# Case Study: A Three-Helix Minibinder Against a Bacterial DUF4177 Domain-Containing Protein

The target is a DUF4177 domain-containing protein from bacteria.

Target sequence: MNRSLGYLGYLDPPLREPVQPPIVYVRDELVWAYKQLARNLAKEDAPTEAELNALGADGWELTAIFTDSPFVYFYFKRLADSDGN

Starting binder, the first template: QRKPESMEEALRLMGEASPEARRDFFAERRALYERYADSDSPEDEREYNRRANAIMFRHGERFMREREERLRRRG

Backbone model:
Amino acid sequence: MNRSLGYLGYLDPPLREPVQPPIVYVRDELVWAYKQLARNLAKEDAPTEAELNALGADGWELTAIFTDSPFVYFYFKRLADSDGN
Amino acid sequence: QRKPESMEEALRLMGEASPEARRDFFAERRALYERYADSDSPEDEREYNRRANAIMFRHGERFMREREERLRRRG
Repeated sequence: MNRSLGYLGYLDPPLREPVQPPIVYVRDELVWAYKQLARNLAKEDAPTEAELNALGADGWELTAIFTDSPFVYFYFKRLADSDGN
Repeated sequence: QRKPESMEEALRLMGEASPEARRDFFAERRALYERYADSDSPEDEREYNRRANAIMFRHGERFMREREERLRRRG
């Protein structure tokens, strides 16, 4: 199973089940979504070119890479729609 | 108390953080990685990312607090 594609997660503040209003597009405001990819290089390979290109084709721009050996963390950002996706 | 306004700011602050703060941050990141190591559901993927982003911003608040404390002691 390939879990290294990253997940979006928040631990705070309280997650509420909001009433979902109609989506309204705000054309003048940029909202960024973030994605993280983590790899344990002791057990798996770094992302392949194909994997990175697939993320790029889906709009994800690599913003940072940082390491905590044997872990490598990749941070991506993408312009989100009005609901933060 | 200030918190980072962006992921990029949080990442810059992490680079300046104390060894203790960095170790605590990476310990949580490793635990998160291991928690989702065997998961392949879209729901778990969303939850993983949500938690990963929250970890960075939460620790970013600590990185800023420590930076402010260092500046007070020097100034």

The structures and binding effects described here were all computed, and however plausible they look, none has been measured.

## Step 1: L32H + R46P

L32 sat on the binder's helix 2 and R46 on helix 3, and neither had a lasting contact with the target. The first change swapped a greasy side chain for a polar, aromatic one; the second put proline into a helix.

Predicted affinity stayed about level, so the template was kept. H32 and P46 made no steady contact either. The modelled pose shifted, and the binder's E8 gained a hydrogen bond to the target's T63. Both positions probably lie too far from the interface to matter much.

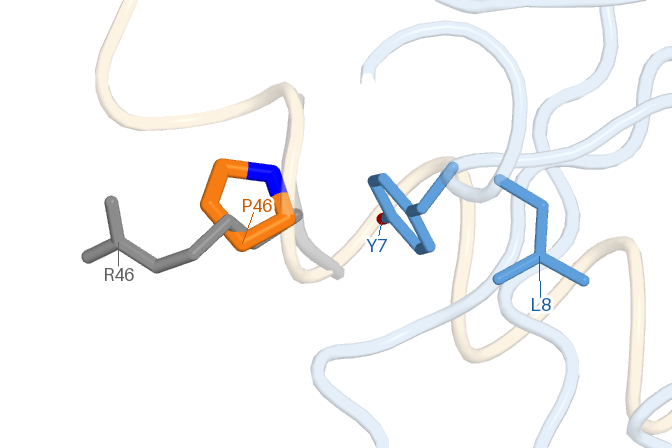
Close-up of R46P, with the old side chain in gray, the new one in orange and the target's Y7 and L8 in blue. Dashes in these pictures mark polar contacts in a single prediction; the text follows the consensus of the predictions, so the two can differ.

## Step 2: E47R

E47, on helix 3, had no steady partner on the target. The change reversed its charge.

In the prediction this variant was neither ahead nor behind, and the template stood. R47 found no lasting contact of its own. Elsewhere, the binder's L11 now packed against the target's A64, and its R29 hydrogen-bonded to the target's Y75. A charge with no partner likely counts for little, whichever its sign.

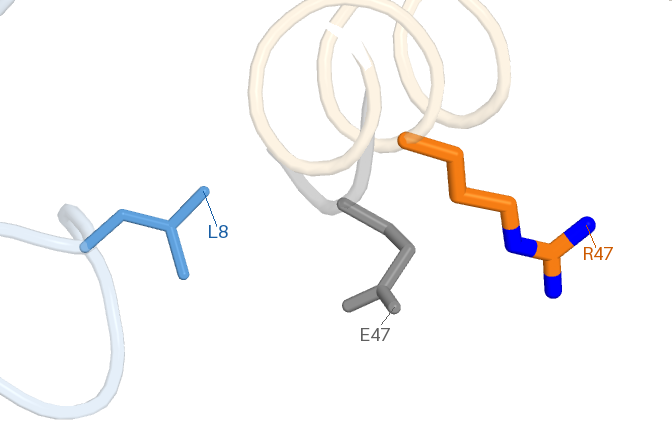
Close-up of E47R near the target's L8.

## Step 3: A52E

A52, on helix 3, lay against the target's Q36 and also hydrogen-bonded to it through its own backbone. The change replaced a very small side chain with a longer, charged one.

The variant was a poorer predicted binder, and the template did not move. The model gave no trustworthy placement of the complex, so new contacts cannot be read. The likely problem is size, charge or both, at a spot that had held only a methyl group.

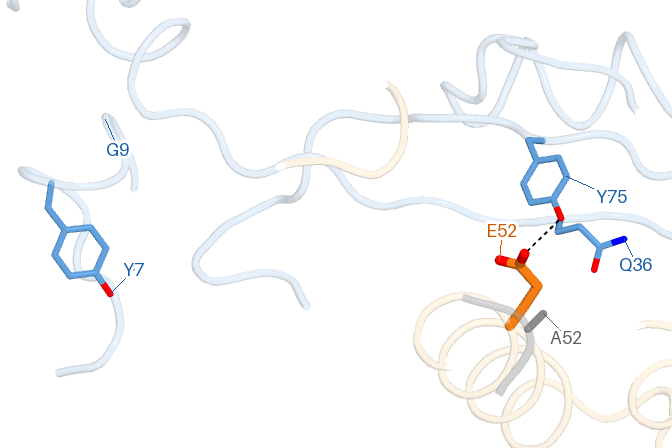
Close-up of A52E with the target's Y7, G9, Q36 and Y75.

## Step 4: Y48R + R67Y

Both positions are on helix 3. Y48 only grazed the target's Q36 and A38, while R67 had no steady contact.

Computed binding went up, and both changes were carried into a new template. Neither R48 nor Y67 held a lasting contact, but the pose shifted. E8 gained a hydrogen bond to the target's T63, and the side chain of N49 gained one to the backbone of Y34, while M56 stopped packing on Y75. The gain may come from this resettling; the pair cannot be split into separate credits.

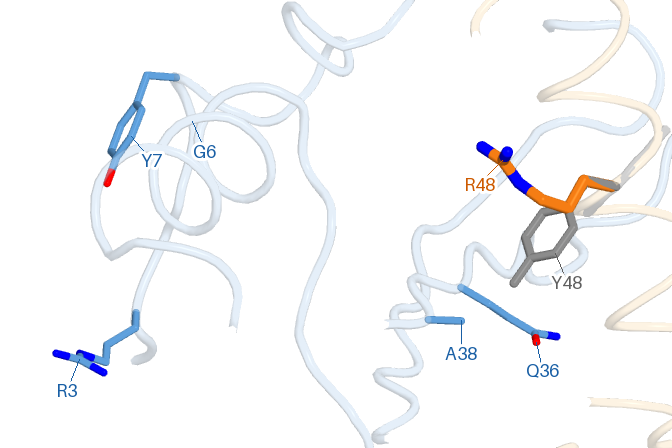
Close-up of Y48R with the target's R3, G6, Y7, Q36 and A38.

## Step 5: M7W + Y33R

M7, on helix 1, packed on the target's Y34 and Y75. Y33, on helix 2, packed on A38, R39, N40 and F71 and hydrogen-bonded to E44.

The double variant came out far behind in the prediction, so the template was unchanged. No dependable pose emerged to show what the new side chains did. One plausible factor is that R33 brought a positive charge close to the target's own R39, though the bulk of W7 may have hurt as well.

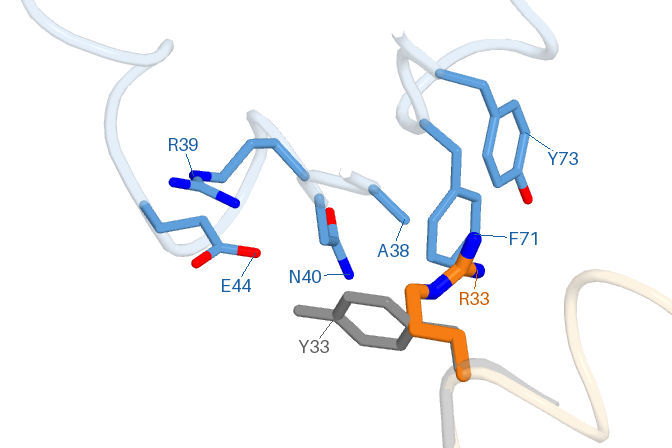
Close-up of Y33R, laid onto the earlier design's pose, with the target's A38, R39, N40, E44, F71 and Y73.

## Step 6: E5R

E5 sat in the loop near the start of the chain, with no steady contact to the target. The change turned a negative side chain into a positive one.

Predicted affinity was essentially unaltered, and the template remained. R5 made no lasting contact either, which fits a position outside the interface.

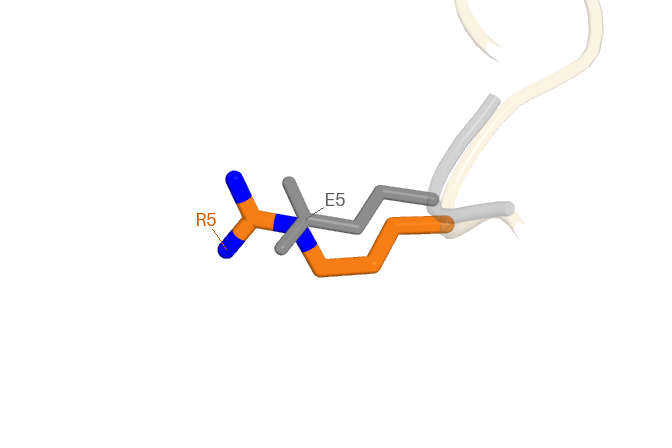
Close-up of E5R, where no target residue is close enough to be drawn.

## Step 7: E8L + R30H

E8, on helix 1, packed on and hydrogen-bonded to the target's T63 and formed a salt bridge with K77. R30, on helix 2, packed on F71 and formed a salt bridge with D68.

The pair was predicted to destabilize the complex, and the template was retained. L8 still packed on T63 and H30 on F71, but both salt bridges were gone. L11 and M56 now packed on Y75, while M56 let go of F66. Losing the charge pairs probably outweighed the added greasy contact, although the two changes were not tested apart.

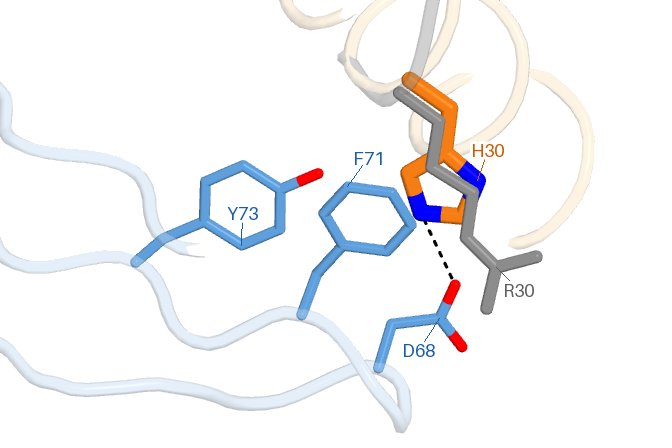
Close-up of R30H, with the old binder laid onto the new pose, beside the target's D68, F71 and Y73.

## Step 8: A52R + M56Y

On helix 3, A52 packed on the target's Q36 and hydrogen-bonded to it through its backbone, while M56 packed on F66.

Computed binding dropped sharply, and the template carried on as before. With no reliable pose, the new contacts are unknown. Both side chains grew, and crowding is a reasonable suspicion, but the blame cannot be divided.

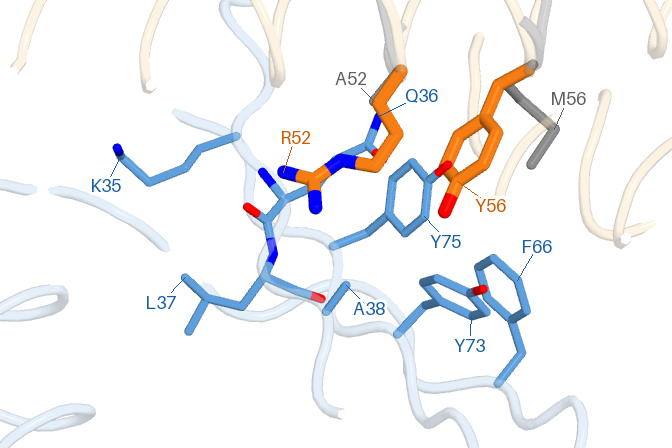
Close-up of A52R and M56Y, laid onto the earlier design's pose, with the target's K35, Q36, L37, A38, F66, Y73 and Y75.

## Step 9: F26H + R30S

F26, on helix 2, packed on the target's F66, D68 and Y73. Its neighbor R30 packed on F71 and paired with the charge of D68.

This was a much poorer predicted binder, leaving the template in place. The model did not settle on a believable pose. The changes replaced a greasy ring with a more polar one and removed a positive charge facing D68; either loss, or both, could be responsible.

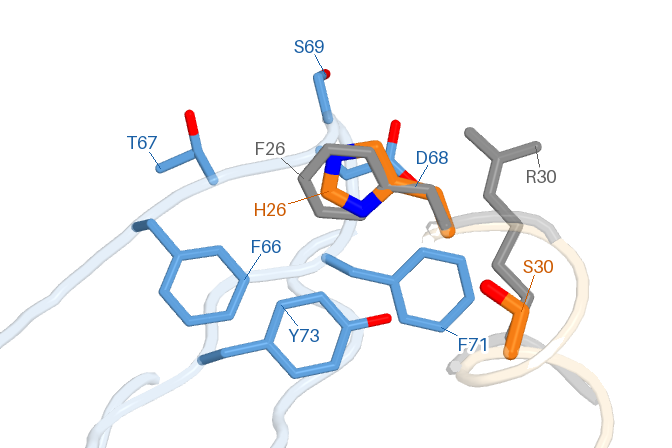
Close-up of F26H and R30S, laid onto the earlier design's pose, with the target's F66, T67, D68, S69, F71 and Y73.

## Step 10: R30M + N49W

R30 again offered its salt bridge to the target's D68 and its packing on F71. N49, on helix 3, packed on K35, and its side chain hydrogen-bonded to the backbone of Y34 and Q36.

The variant was predicted to destabilize the complex strongly, and the template held. Its pose was too uncertain to interpret. Methionine cannot form the salt bridge, and tryptophan is far bulkier than asparagine, so each change had a plausible cost.

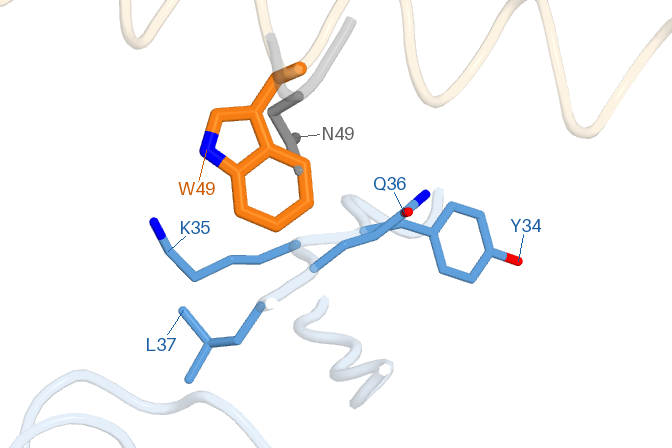
Close-up of N49W, laid onto the earlier design's pose, with the target's Y34, K35, Q36 and L37.

## Step 11: R29M

R29, on helix 2, hydrogen-bonded to the target's Q36 and packed on Y73. The change gave up its charge and hydrogen-bonding ability for a flexible, greasy side chain.

Predicted affinity increased, and R29M joined the template. M29 kept the packing on Y73. R48, carried since step 4, now hydrogen-bonded to Q36; M7 gained a backbone hydrogen bond to Y34, and M56 packed on Y75. The salt bridge between E45 and the target's K35 was lost. R48 may have made up for the bond that R29 gave away.

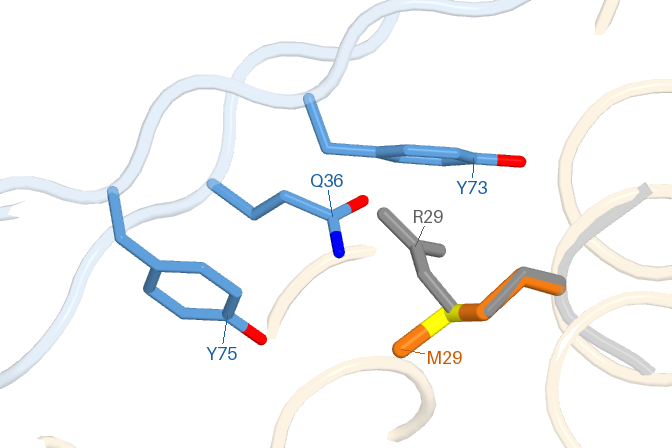
Close-up of R29M, with the old binder laid onto the new pose, beside the target's Q36, Y73 and Y75.

## Step 12: E8D + E34D

E8 now hydrogen-bonded to the target's Y34 and T63 and kept its salt bridge with K77. E34, on helix 2, just brushed F71. Both changes shortened a side chain and preserved its negative charge.

The prediction showed no clear difference, and the template was not replaced. D8 held the salt bridge and packed on Y34, while D34 had no steady contact. M7 lost its backbone hydrogen bond to Y34 and its packing on Y75, and F25 no longer packed on F66. Keeping the charge opposite K77 may have offset these losses.

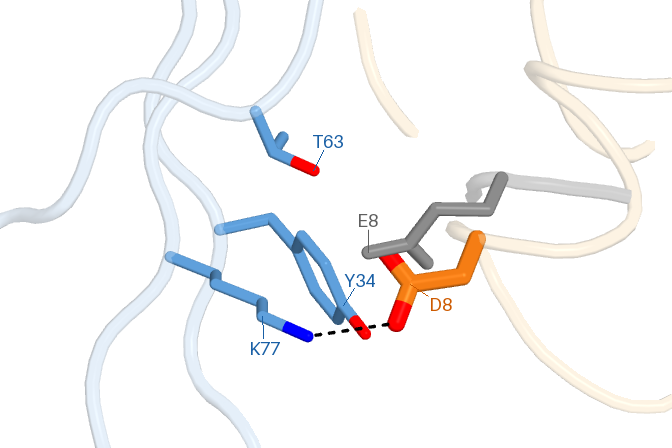
Close-up of E8D with the target's Y34, T63 and K77.

## Step 13: M29S + F57L

M29 packed on the target's Y73. F57, on helix 3, had no steady contact with the target. One change put in a small polar side chain; the other exchanged an aromatic side chain for a smaller greasy one.

The double variant came out ahead in the prediction, and both changes entered the template. S29 still packed on Y73, and L57 still touched nothing steadily. L11 gained packing on Y34, but M7 lost its backbone hydrogen bond to Y34, F25 its packing on F66, and R30 a hydrogen bond to the backbone of S69. These contacts do not explain the improvement, nor do they show which change mattered.

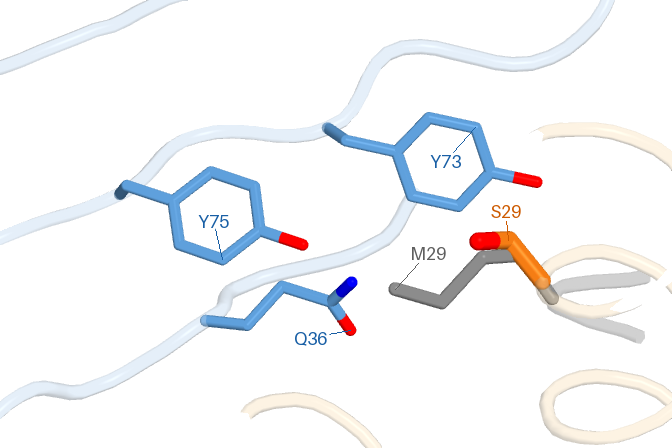
Close-up of M29S with the target's Q36, Y73 and Y75.

## Step 14: F26M + Y33N

F26 packed on the target's F66, T67, D68 and Y73. Y33 packed on A38, R39, N40 and F71 and hydrogen-bonded to E44.

Computed binding went down, so the template was not updated. M26 touched the same residues as F26 had. N33 kept only the packing on A38 and added a hydrogen bond to Q36, as did S29. L11 lost A64, and M56 lost F66. The smaller reach of N33 may well have contributed, but the loss of the ring at position 26 cannot be excluded.

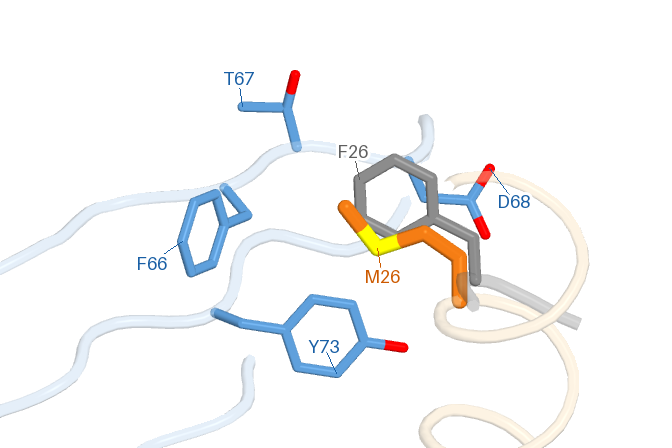
Close-up of F26M with the target's F66, T67, D68 and Y73.

## Step 15: A52V

A52 packed on the target's Q36. The change added only a little greasy bulk.

Even so, predicted affinity decreased greatly, and the template kept its alanine. V52 packed on both Q36 and Y75, yet L11 lost its contact with A64 and M56 its contact with F66. The extra bulk probably disturbed the neighboring packing, at a cost that the new contact did not repay.

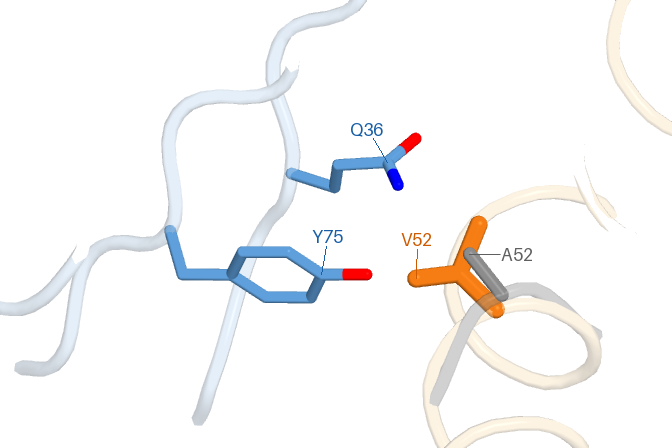
Close-up of A52V with the target's Q36 and Y75.

## Step 16: S29Y + R30S

S29 packed on the target's Y73, and R30 packed on F71 and formed its salt bridge with D68. One change installed a large aromatic side chain, while the other removed a long charged one.

The result was a far poorer predicted binder, and the template stayed put. No pose was clear enough to trace. Bulk at 29 and the missing charge at 30 are both candidates, and this pair does not separate them.

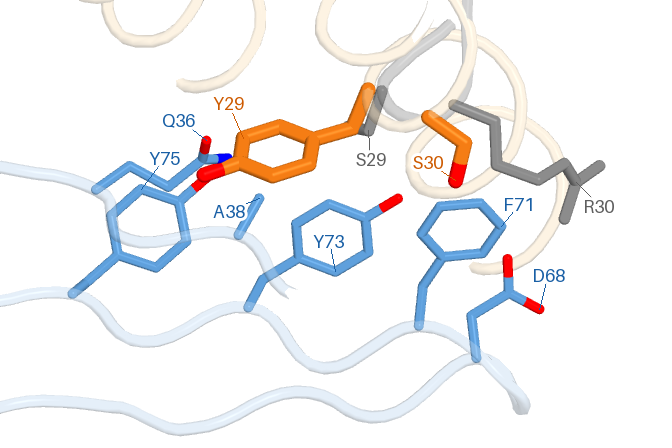
Close-up of S29Y and R30S, laid onto the earlier design's pose, with the target's Q36, A38, D68, F71, Y73 and Y75.

## Step 17: E8D

E8 hydrogen-bonded to the target's T63, formed a salt bridge with K77 and made a backbone hydrogen bond to Y34. This time the shortening was tested alone.

The two versions were predicted to bind about equally well, and the template kept E8. D8 retained the salt bridge and both packed on and hydrogen-bonded to Y34, but lost the bond to T63. The preserved negative charge is the simplest explanation for the small effect.

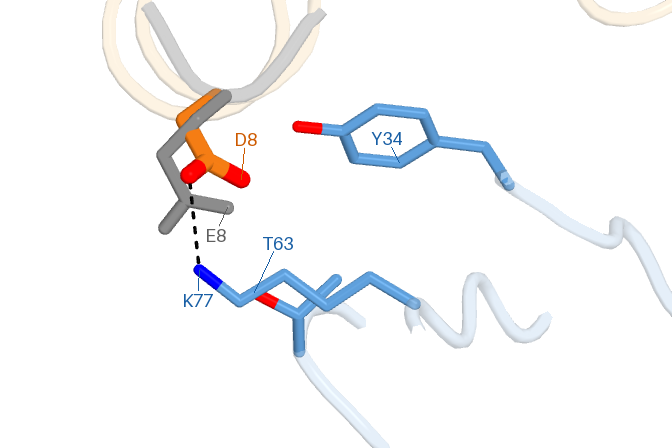
Close-up of E8D, tested alone, with the target's Y34, T63 and K77.

## Step 18: F26L + Y33N

F26 packed on the target's F66, T67, D68 and Y73, while Y33 spanned A38, R39, N40 and F71 and hydrogen-bonded to E44.

The pair was predicted to weaken the complex severely, and the template was left alone. L26 reached only F66 and D68. N33 packed on A38 and hydrogen-bonded to Q36. F25 gained F66, but M7 lost Y75, and L11 lost both Y34 and F66. Two smaller side chains probably left the interface less well filled, with the shares unknown.

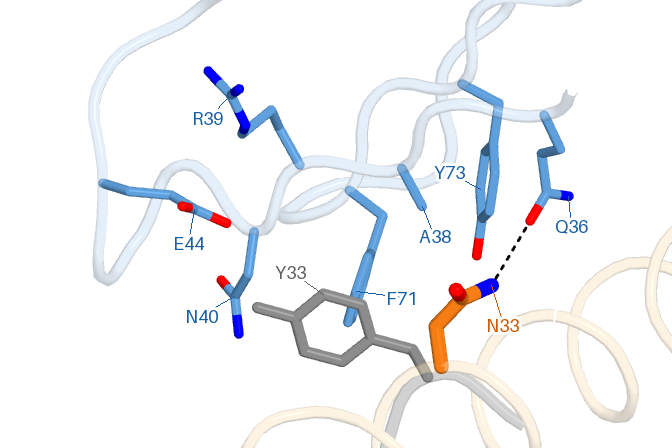
Close-up of Y33N with the target's Q36, A38, R39, N40, E44, F71 and Y73.

## Step 19: R30F + E34K

R30 packed on the target's F71 and formed a salt bridge with D68; E34 barely met F71. The changes gave position 30 an aromatic ring and reversed the charge at 34.

The variant fell far behind in the prediction, and the template was kept. F30 still packed on F71, but without the salt bridge, and K34 had no steady contact. E8 lost its salt bridge with K77, L11 its contact with A64, and Y33 its contact with R39. Greasy contact with F71 apparently could not replace the charge facing D68, though E34K may have added to the damage.

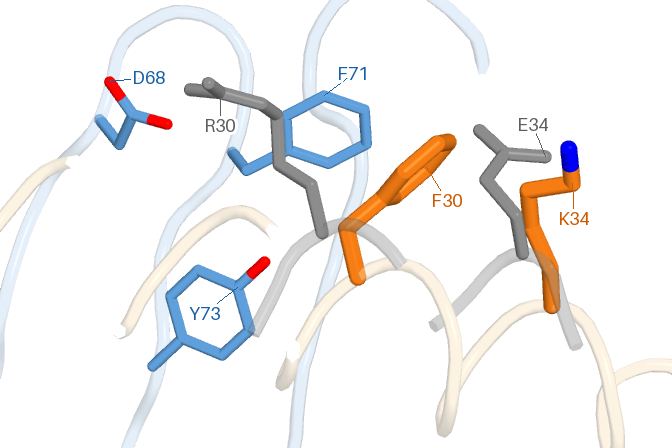
Close-up of R30F and E34K with the target's D68, F71 and Y73.

## The Resulting Design

The best design overall was the template from step 13, which carried Y48R, R67Y, R29S (reached through methionine) and F57L. It was predicted to bind far better than the starting binder.

Final binder: QRKPESMEEALRLMGEASPEARRDFFAESRALYERYADSDSPEDERERNRRANAIMLRHGERFMREYEERLRRRG

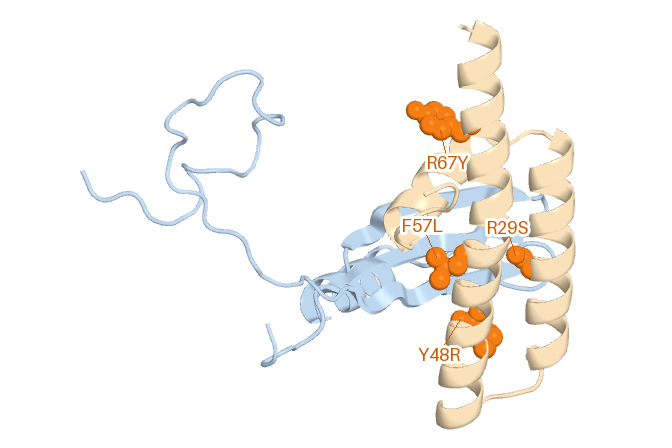
The whole final complex, with the target in pale blue, the binder in pale orange and the side chains that differ from the start as orange spheres.

## What This Target Wants From a Binder

The predictions favor a greasy core flanked by charge pairs. In the final model, M7, L11, M14, F26 and M56 cover the target's Y34, A64, F66, Y73 and Y75. Replacements at 7, 26 and 56 fared worse, but always alongside another change, so keeping the large greasy side chains there is sensible rather than proven.

Two charges deserve protection. Position 8 favors an acid facing K77: aspartate did about as well as glutamate, while leucine was part of a poorer pair. Position 30 favors arginine, which meets both D68 and F71. Histidine, serine, methionine and phenylalanine all appeared in losing variants, though never alone.

Position 33 favors tyrosine, whose ring packs broadly and which also hydrogen-bonds to E44; arginine and asparagine appeared only in poorer pairs. Position 49 suits asparagine, which bonds to the target's backbone, and the one trial of tryptophan there, also in a pair, went badly.

Position 52 gives the firmest warning: keep it small. Glutamate and valine each failed alone in the prediction, and arginine failed in a pair. Position 29 did not need its original arginine: methionine helped alone, and serine was part of a further gain. Arginine at 48 is worth keeping for its modelled bonds to Q36, although it arrived together with R67Y.

Changes at 5 and 47, away from steady contact, altered little. Effort is better spent on preserving the core, the two charge pairs and the tight spot at 52.